Reading a nanobody interface through its substitutions

The target is a Strongyloides speckle-type POZ protein, so named by orthology to a human protein, and the sequence may cover just one domain.

Target sequence: MVNFLYTRRSPRMDEMAIEMLKIAEKYKLEELKLIATKSLLSSLNVENACEYLEKSEMYSAKVLKEFVIRYIYLNAKEVVKSEKWSRIVTLYPLLLARIFNVAVDID

Starting nanobody (VHH), with each chain numbered sequentially: QVQLAESGGGLVQPGGSLRLSCSASGGTDFIIEMGWYRQAPGKQRELVASIFNNENGNTNYADSVKGRFTISRDNVEKRVYLEMNNLKPEDTAVYYCNAYTLEGDYWGQGTQVTVSS

The two are predicted to dock like this:
């Protein structure tokens, strides 16, 4: 087994997981959606969190969305500095509201 | 599905140190985040520290423990550790291991930490 490959990800692996998520939603393949979700969560970081949040909304990935919202709340200081944060504020105000709901423990 | 076992609690003097350990077994492939919460008598359970099961291993700490407590994990054995240094009486609480998973939250039974002179 190659432990080196196991600890690294490339942008192409993330793109494959996003495309897998899209395909899973198109054909209603819930197990594939969970596989894609697991892959994206393993690579989740402050730089890609806003993109992953958007993709979770676009492809109805409710499990992915839940975990990314929590990640953003817990890492908000860094995530709000990312280039794509303004995109969330502008295009997805209801998702922004949901992040605040997590912060005040309304859910 | 996920079973959590804590250890390492006890009685310690102010300024002392303890190390908590939590092991996860069962359906551990779906664990996204592990961490420690604590609950003092008459108070709500609060987050102490957590660590994400992502490549970066992002950590989060309550302000009250930052700089004194360190969370770490052993990815091979699915364990998390909480190193607690410079303990204060206000750290006295039951400490609970938590696993946040794709299938829901799982909690340990809790381990008592008492900081008293």
């Amino acid at each position: 087994m190659v432990n080196f490959l196991y600890t690294r990800r490339s942008p192409r692996m993330d793109e494959m997981a996003i495309e897998m998520l899209k395909i899973a939603e198109k054909y209603k393949l819930e197990e594939l959606k969970l596989i894609a979700t697991k892959s994206l969560l393993s690579s989740l970081n402050v730089e890609n969190a806003c993109e992953y949040l958007e993709k979770s909304e676009m492809y109805s990935a409710k499990v992915l969305k839940e975990f990314v919202i929590r990640y953003i709340y817990l890492n908000a200081k860094e995530v709000v500095k990312s280039e794509k944060w303004s995109r969330i504020v502008t295009l997805y105000p209801l998702l922004l509201a949901r992040i605040f709901n997590v912060a005040v423990d309304i859910d | 599905q996920v079973q959590l076992a804590e250890s390492g609690g006890g009685l310690v003097q102010p300024g002392g140190s303890l190390r908590l350990s939590c092991s996860a077994s069962g359906g551990t492939d779906f664990i996204i985040e592990m961490g420690w919460y604590r609950q003092a008598p008459g108070k709500q359970r609060e987050l102490v520290a957590s660590i994400f099961n992502n490549e970066n291993g992002n950590t989060n700490y309550a302000d009250s423990v930052k700089g004194r407590f360190t969370i770490s994990r052993d990815n091979v054995e699915k364990r998390v550790y909480l190193e607690m240094n410079n303990l204060k009486p206000e750290d006295t609480a039951v400490y609970y291991c938590n696993a946040y998973t794709l299938e829901g939250d799982y909690w340990g039974q809790g381990t008592q930490v008492t900081v008293s002179s």

Every structure and outcome here reflects a computed view of the interface, not a laboratory measurement.

Is changing the binder's glutamate 33 to leucine in CDR1 and asparagine 53 to tyrosine in CDR2 an upgrade or a downgrade?

Result: A predicted upgrade, and this variant becomes the incumbent, the design on which trials build. The starting nanobody cannot be placed reliably on the target. Now Leu33 rests against target Arg70, and Tyr53 grazes target Phe67. Leucine may suit the hydrocarbon stem of arginine, but neither substitution can be credited alone.

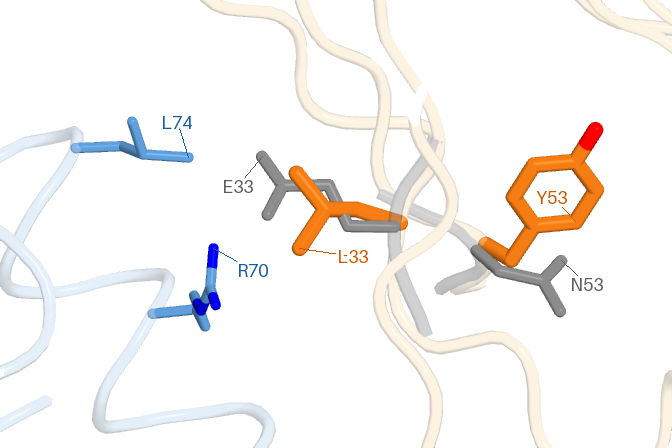
Glutamate 33 to leucine and asparagine 53 to tyrosine, with old side chains gray, new ones orange, and target Arg70 and Leu74 blue. These views use one predicted model apiece and draw its polar contacts as dashes; the description keeps to bonds found in a majority of the models.

Is glutamate 55 to methionine, in CDR2, bad news for binding?

Result: Yes, predicted binding suffers, and the incumbent stays. Glu55 lies against target Ser42, whereas the methionine variant has no dependable placement. This spot may prefer a polar, charged side chain.

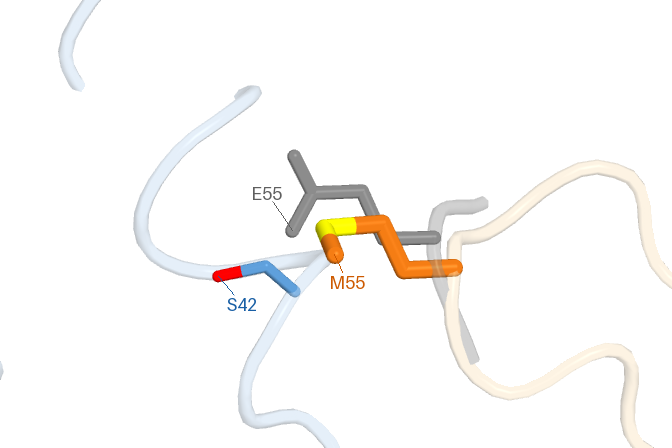
Glutamate 55 to methionine, with target Ser42.

True or false: phenylalanine 52 to methionine, in CDR2, strengthens binding?

Result: False; modelled binding gets much weaker. Phe52 nestles among target Phe67, Arg70, Tyr71 and Leu74, and with methionine the pose becomes uncertain. A flexible chain, although hydrophobic, probably cannot replace the ring's broad, flat face.

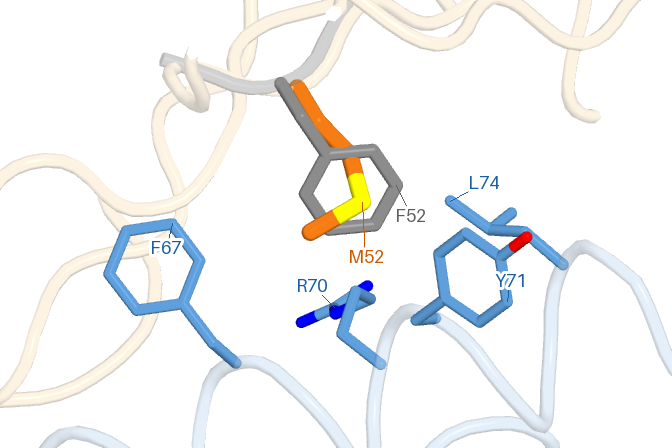
Phenylalanine 52 to methionine, with target Phe67, Arg70, Tyr71 and Leu74.

Is phenylalanine 52 to tyrosine an upgrade or a downgrade?

Result: A large predicted downgrade. The ring survives, yet the variant finds no reliable seat on the target. Tyrosine adds only a hydroxyl, which suggests that the largely hydrophobic patch lacks room or a hydrogen-bond partner for it.

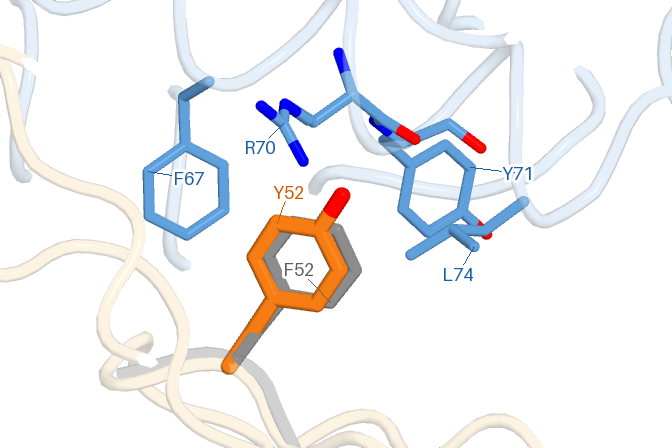
Phenylalanine 52 to tyrosine, with target Phe67, Arg70, Tyr71 and Leu74.

Is tyrosine 53 to glutamate in CDR2, with leucine 102 to isoleucine in CDR3, bad news?

Result: Yes, computed binding suffers badly. In the incumbent, Tyr53 brushes target Phe67 and Leu102 leans on target Val63 and Glu66; the variant has no trustworthy pose. The new charge, the altered branching or both could be responsible.

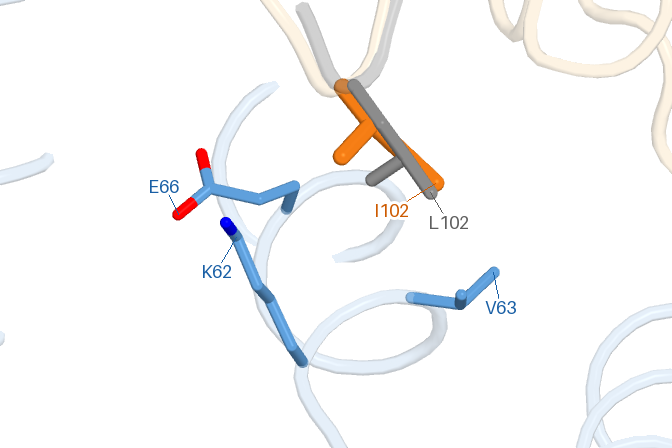
Leucine 102 to isoleucine, with target Lys62, Val63 and Glu66.

True or false: phenylalanine 52 to tyrosine plus glutamate 55 to aspartate strengthens binding?

Result: False; predicted binding falls steeply. Phe52's hydrophobic contacts and Glu55's contact with target Ser42 give way to an uncertain placement. Tyr52 does comparable harm alone, so this trial says little about the shorter acid.

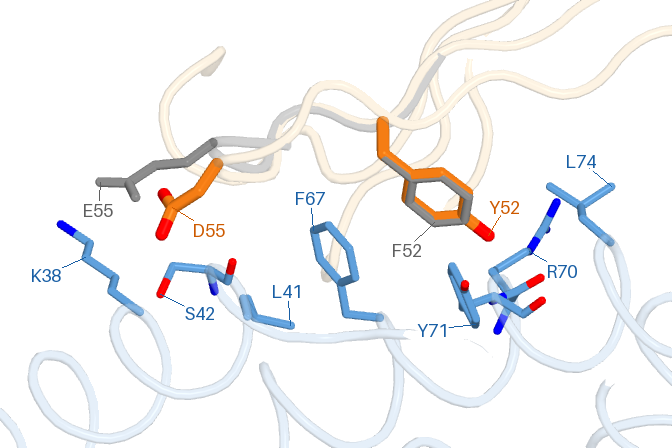
Phenylalanine 52 to tyrosine and glutamate 55 to aspartate, with target residues including Ser42, Phe67, Tyr71 and Leu74.

Is asparagine 58 to threonine, in CDR2, an upgrade or a downgrade?

Result: A predicted upgrade, and Thr58 joins the incumbent. Like asparagine, threonine sits against target Tyr71, but it adds a hydrogen bond to that residue. The pose also shifts. Binder Ile32 meets target Leu41, binder Asn54 hydrogen-bonds to the backbone of target Leu44, and the backbones of binder Glu55 and target Ser42 share a hydrogen bond. In exchange, binder Phe30, Ile32 and Phe52 leave target Leu34, Glu66 and Phe67, respectively. The gain may come from this whole rearrangement.

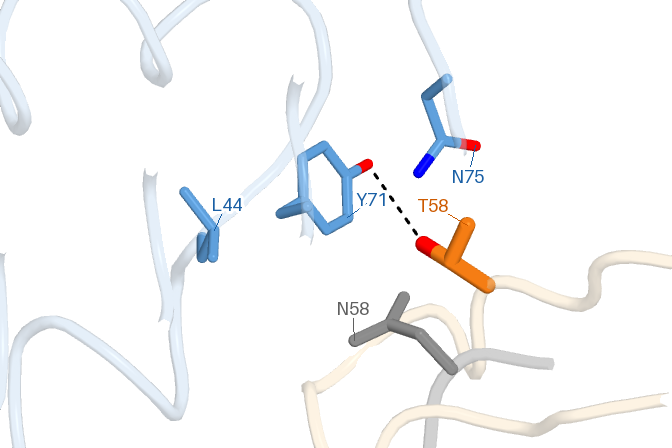
Asparagine 58 to threonine, with target Leu44, Tyr71 and Asn75.

Is serine 50 to aspartate, in CDR2, bad news for binding?

Result: Yes, modelled binding suffers greatly. Ser50 only just reaches target Leu74, and aspartate leaves the pose unresolved. Putting a charge beside a hydrophobic side chain is likely costly.

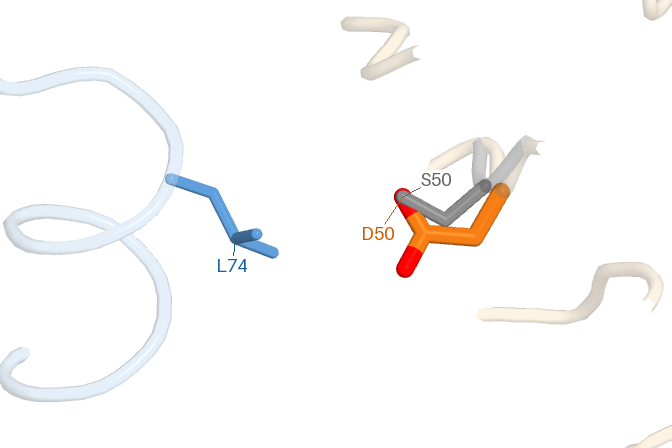
Serine 50 to aspartate, with target Leu74.

True or false: asparagine 54 to histidine plus glutamate 55 to threonine, both in CDR2, strengthens binding?

Result: False; expected binding is far weaker. The original pair hydrogen-bonds to the target backbone at Leu44 and Ser42, while the variant cannot be positioned with confidence. A bulkier ring or a branched neighbor might disturb that geometry, though their effects are not separated.

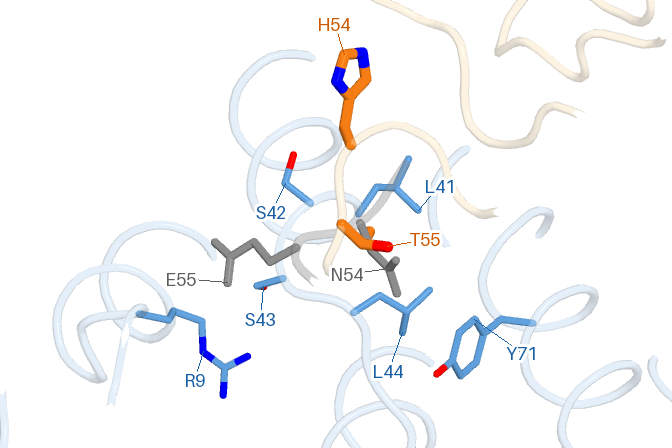
Asparagine 54 to histidine and glutamate 55 to threonine, with target residues including Arg9, Ser42 and Leu44.

Is tyrosine 53 to isoleucine an upgrade or a downgrade?

Result: A large downgrade in predicted binding. In the shifted pose Tyr53 merely skims target Ser42, yet isoleucine leaves no convincing placement. So faint a contact does not explain the loss.

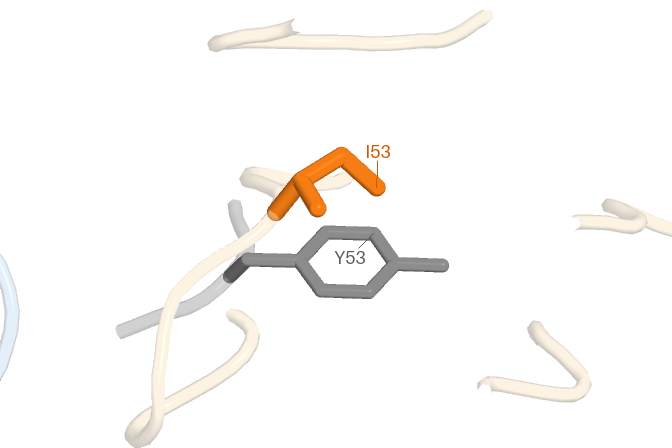
Tyrosine 53 to isoleucine, with no target residue near enough to draw.

Is glutamate 55 to leucine bad news for binding?

Result: Yes, computed binding drops sharply. Glu55 touches target Ser42 and shares a backbone hydrogen bond with it; with leucine the pose is in doubt. Leucine has the same backbone groups, so the side chain seems to matter, as methionine also suggests.

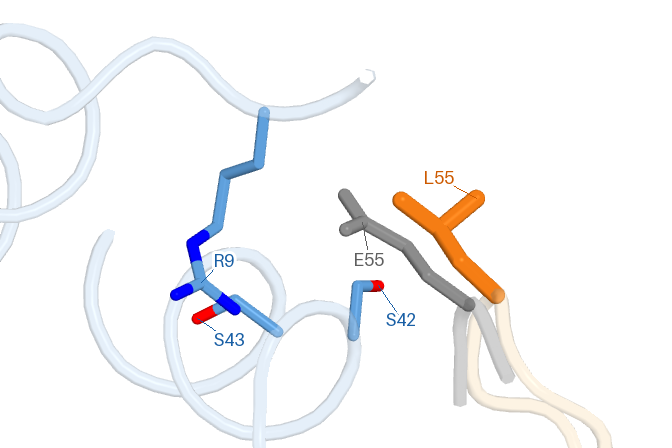
Glutamate 55 to leucine, with target Arg9, Ser42 and Ser43.

True or false: phenylalanine 52 to proline strengthens binding?

Result: False; predicted binding is much weaker. Phe52 now presses against target Tyr71 and Leu74, and the proline variant has no settled pose. Proline removes the aromatic surface and constrains the backbone, either of which could hurt.

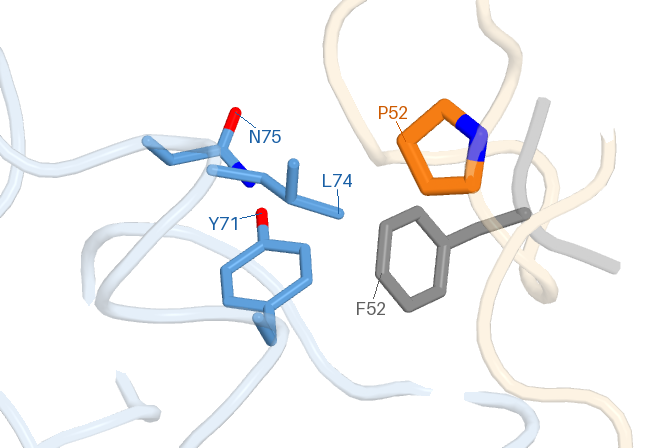
Phenylalanine 52 to proline, with target Tyr71, Leu74 and Asn75.

Is tyrosine 100 to arginine, in CDR3, an upgrade or a downgrade?

Result: A large predicted upgrade, and Arg100 enters the incumbent. It lies against target Phe67 and Arg70, as tyrosine does, and even brings its positive charge close to that of Arg70. Arginine can stack on aromatic rings and on other arginines, which might offset the repulsion, but the contacts alone do not account for the gain.

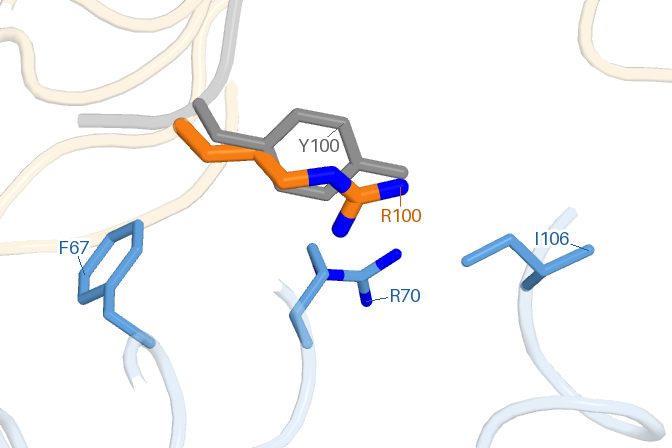
Tyrosine 100 to arginine, with target Phe67, Arg70 and Ile106.

Is phenylalanine 30 to glutamate in CDR1, with asparagine 56 to aspartate in CDR2, bad news?

Result: Yes, modelled binding suffers severely. Phe30 lightly touches target Lys38, as Asn56 does target Asn45. An acid near lysine looks attractive in principle, but with both new charges no reliable pose emerges.

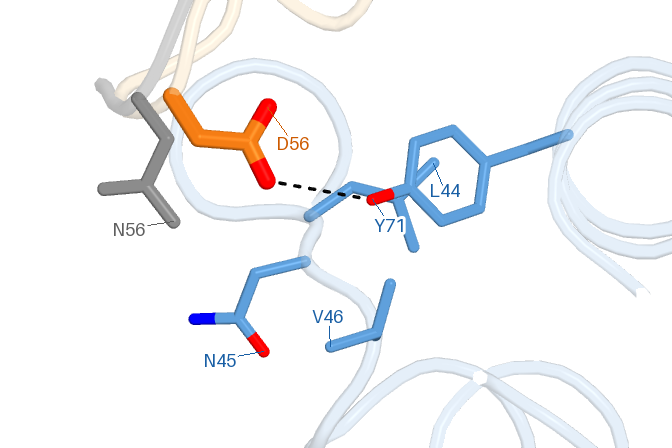
Asparagine 56 to aspartate, with target Leu44, Asn45, Val46 and Tyr71.

True or false: asparagine 56 to aspartate alone strengthens binding?

Result: False; predicted binding is again far weaker. Asp56 trades a glancing contact with target Asn45 for packing and a hydrogen bond with target Tyr71. Binder Phe30 and Phe52 gain contact with target Lys38 and Arg70, respectively, and binder Thr58 hydrogen-bonds to target Asn75. However, binder Asn54 stops resting on target Ser42, and framework Asn60 loses its hydrogen bonds to the target's Leu74 backbone and Asn75. Those losses, or the cost of drawing a charge out of water, may outweigh the new contacts.

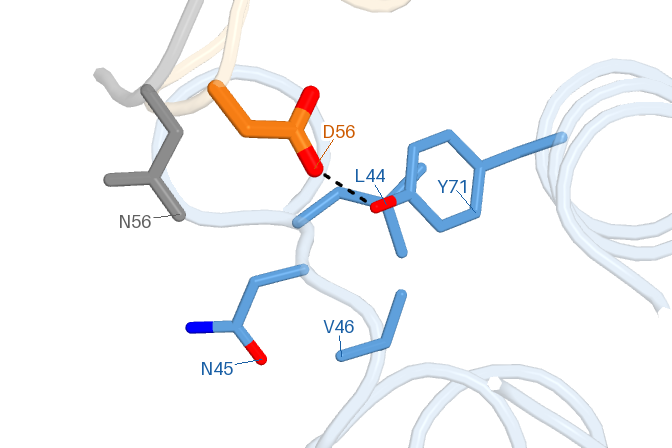
Asparagine 56 to aspartate, shown with target Leu44, Asn45, Val46 and Tyr71.

Is threonine 101 to tryptophan, in CDR3, an upgrade or a downgrade?

Result: A predicted downgrade. Tryptophan, like threonine, only grazes target Phe67, so its bulk appears to buy little. Binder Phe30 gains contact with target Lys38, which leaves the decline unexplained.

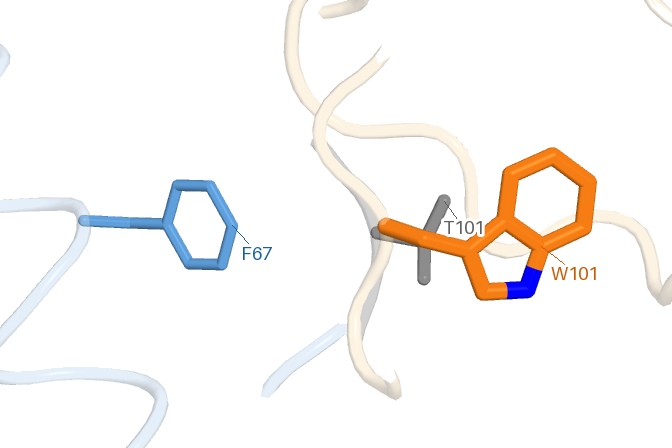
Threonine 101 to tryptophan, with target Phe67.

With the binder's Thr58 and Arg100 in place, is phenylalanine 52 to tyrosine bad news?

Result: Yes, expected binding suffers heavily. The fit against target Tyr71 and Leu74 gives way to an unreliable pose. The hydroxyl seems no more welcome in this incumbent than in the earlier one.

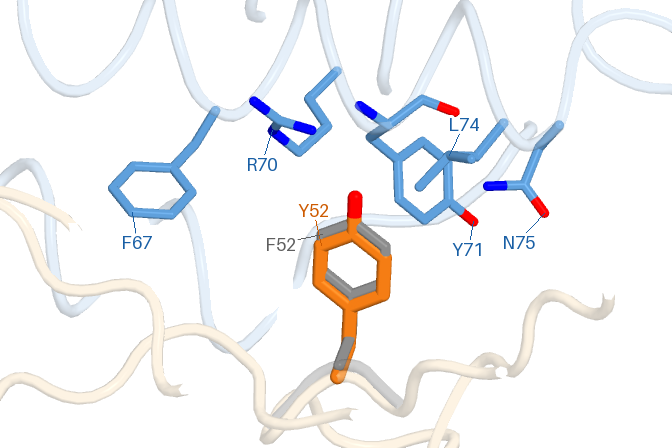
Phenylalanine 52 to tyrosine, with target Phe67, Arg70, Tyr71, Leu74 and Asn75.

True or false: serine 50 to threonine plus phenylalanine 52 to leucine strengthens binding?

Result: False; computed binding weakens greatly. Ser50 brushes target Leu74 and Phe52 covers target Tyr71 and Leu74, whereas the variant's placement is unclear. Losing phenylalanine is a plausible cause given the other trials, though threonine may contribute.

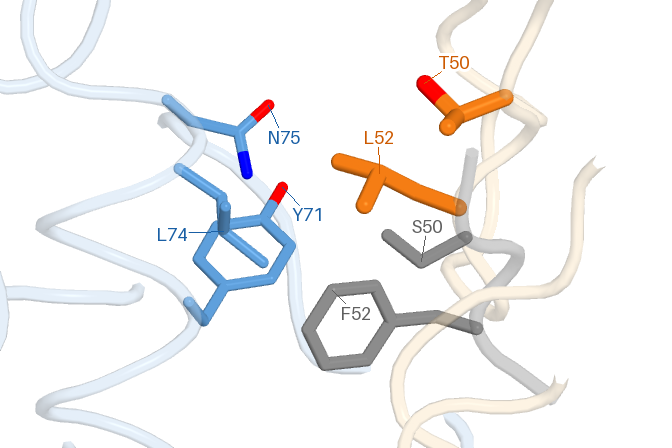
Serine 50 to threonine and phenylalanine 52 to leucine, with target Tyr71, Leu74 and Asn75.

Is isoleucine 31 to leucine in CDR1, with tyrosine 53 to methionine, an upgrade or a downgrade?

Result: A large predicted downgrade. Ile31 and Tyr53 make only marginal contact with target Lys38 and Ser42, respectively, yet the variant has no credible pose. The contacts offer little explanation; one or both residues may help shape their loops.

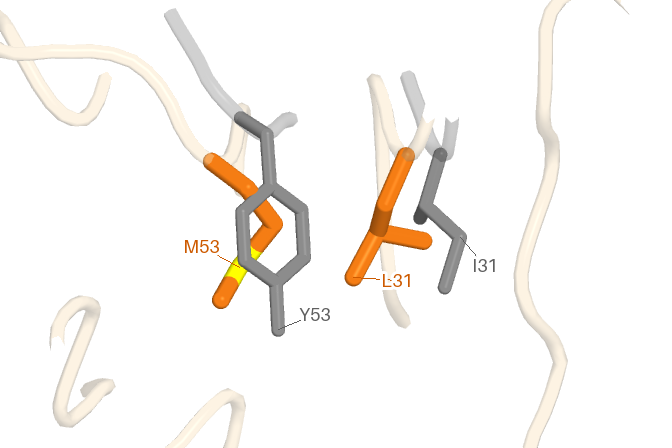
Isoleucine 31 to leucine and tyrosine 53 to methionine, with no target residue near enough to draw.

The best design overall carries Leu33, Tyr53, Thr58 and Arg100. It has a confidently modelled interface and is predicted to bind far better than the starting nanobody.

Final sequence: QVQLAESGGGLVQPGGSLRLSCSASGGTDFIILMGWYRQAPGKQRELVASIFYNENGTTNYADSVKGRFTISRDNVEKRVYLEMNNLKPEDTAVYYCNARTLEGDYWGQGTQVTVSS

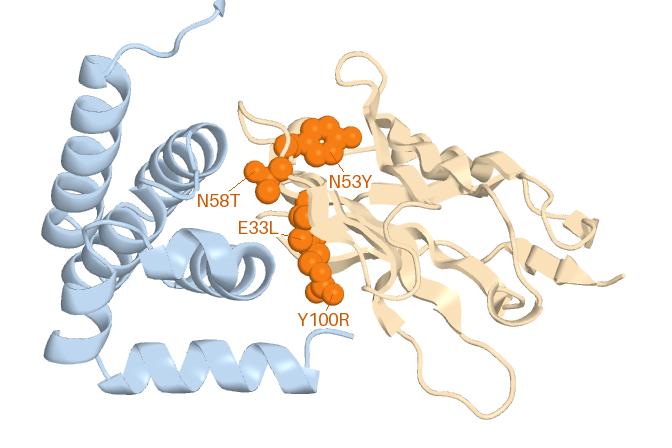
The whole final complex, with the target pale blue, the binder pale orange and side chains that differ from the start as orange spheres.

The predictions favor a binder that covers the target's helical patch of Phe67, Arg70, Tyr71 and Leu74. On the binder, that means phenylalanine at 52, the small hydroxyl-bearing threonine at 58, the long, positive arginine at 100, and hydrophobic leucine at 33, whose benefit is seen only together with Tyr53.

Around that patch, they favor polar anchors. Binder Asn54 and Glu55 hydrogen-bond to the target backbone at Leu44 and Ser42, with Glu55 also lying against target Arg9 and Ser43, while binder Asn60 bonds to target Leu74 and Asn75. Target Lys38 meets the binder's Asp29 backbone and hydrophobic Ile32 and Leu102, and Ile32 also reaches target Leu41 and Phe67.

In the binder, the predictions disfavor every tested replacement for Phe52, even tyrosine, along with aspartate at 50 or 56, hydrophobic residues at 55, isoleucine at 53 and tryptophan at 101. They also favor caution with lightly touching residues, since a faint contact does not make a position free to change.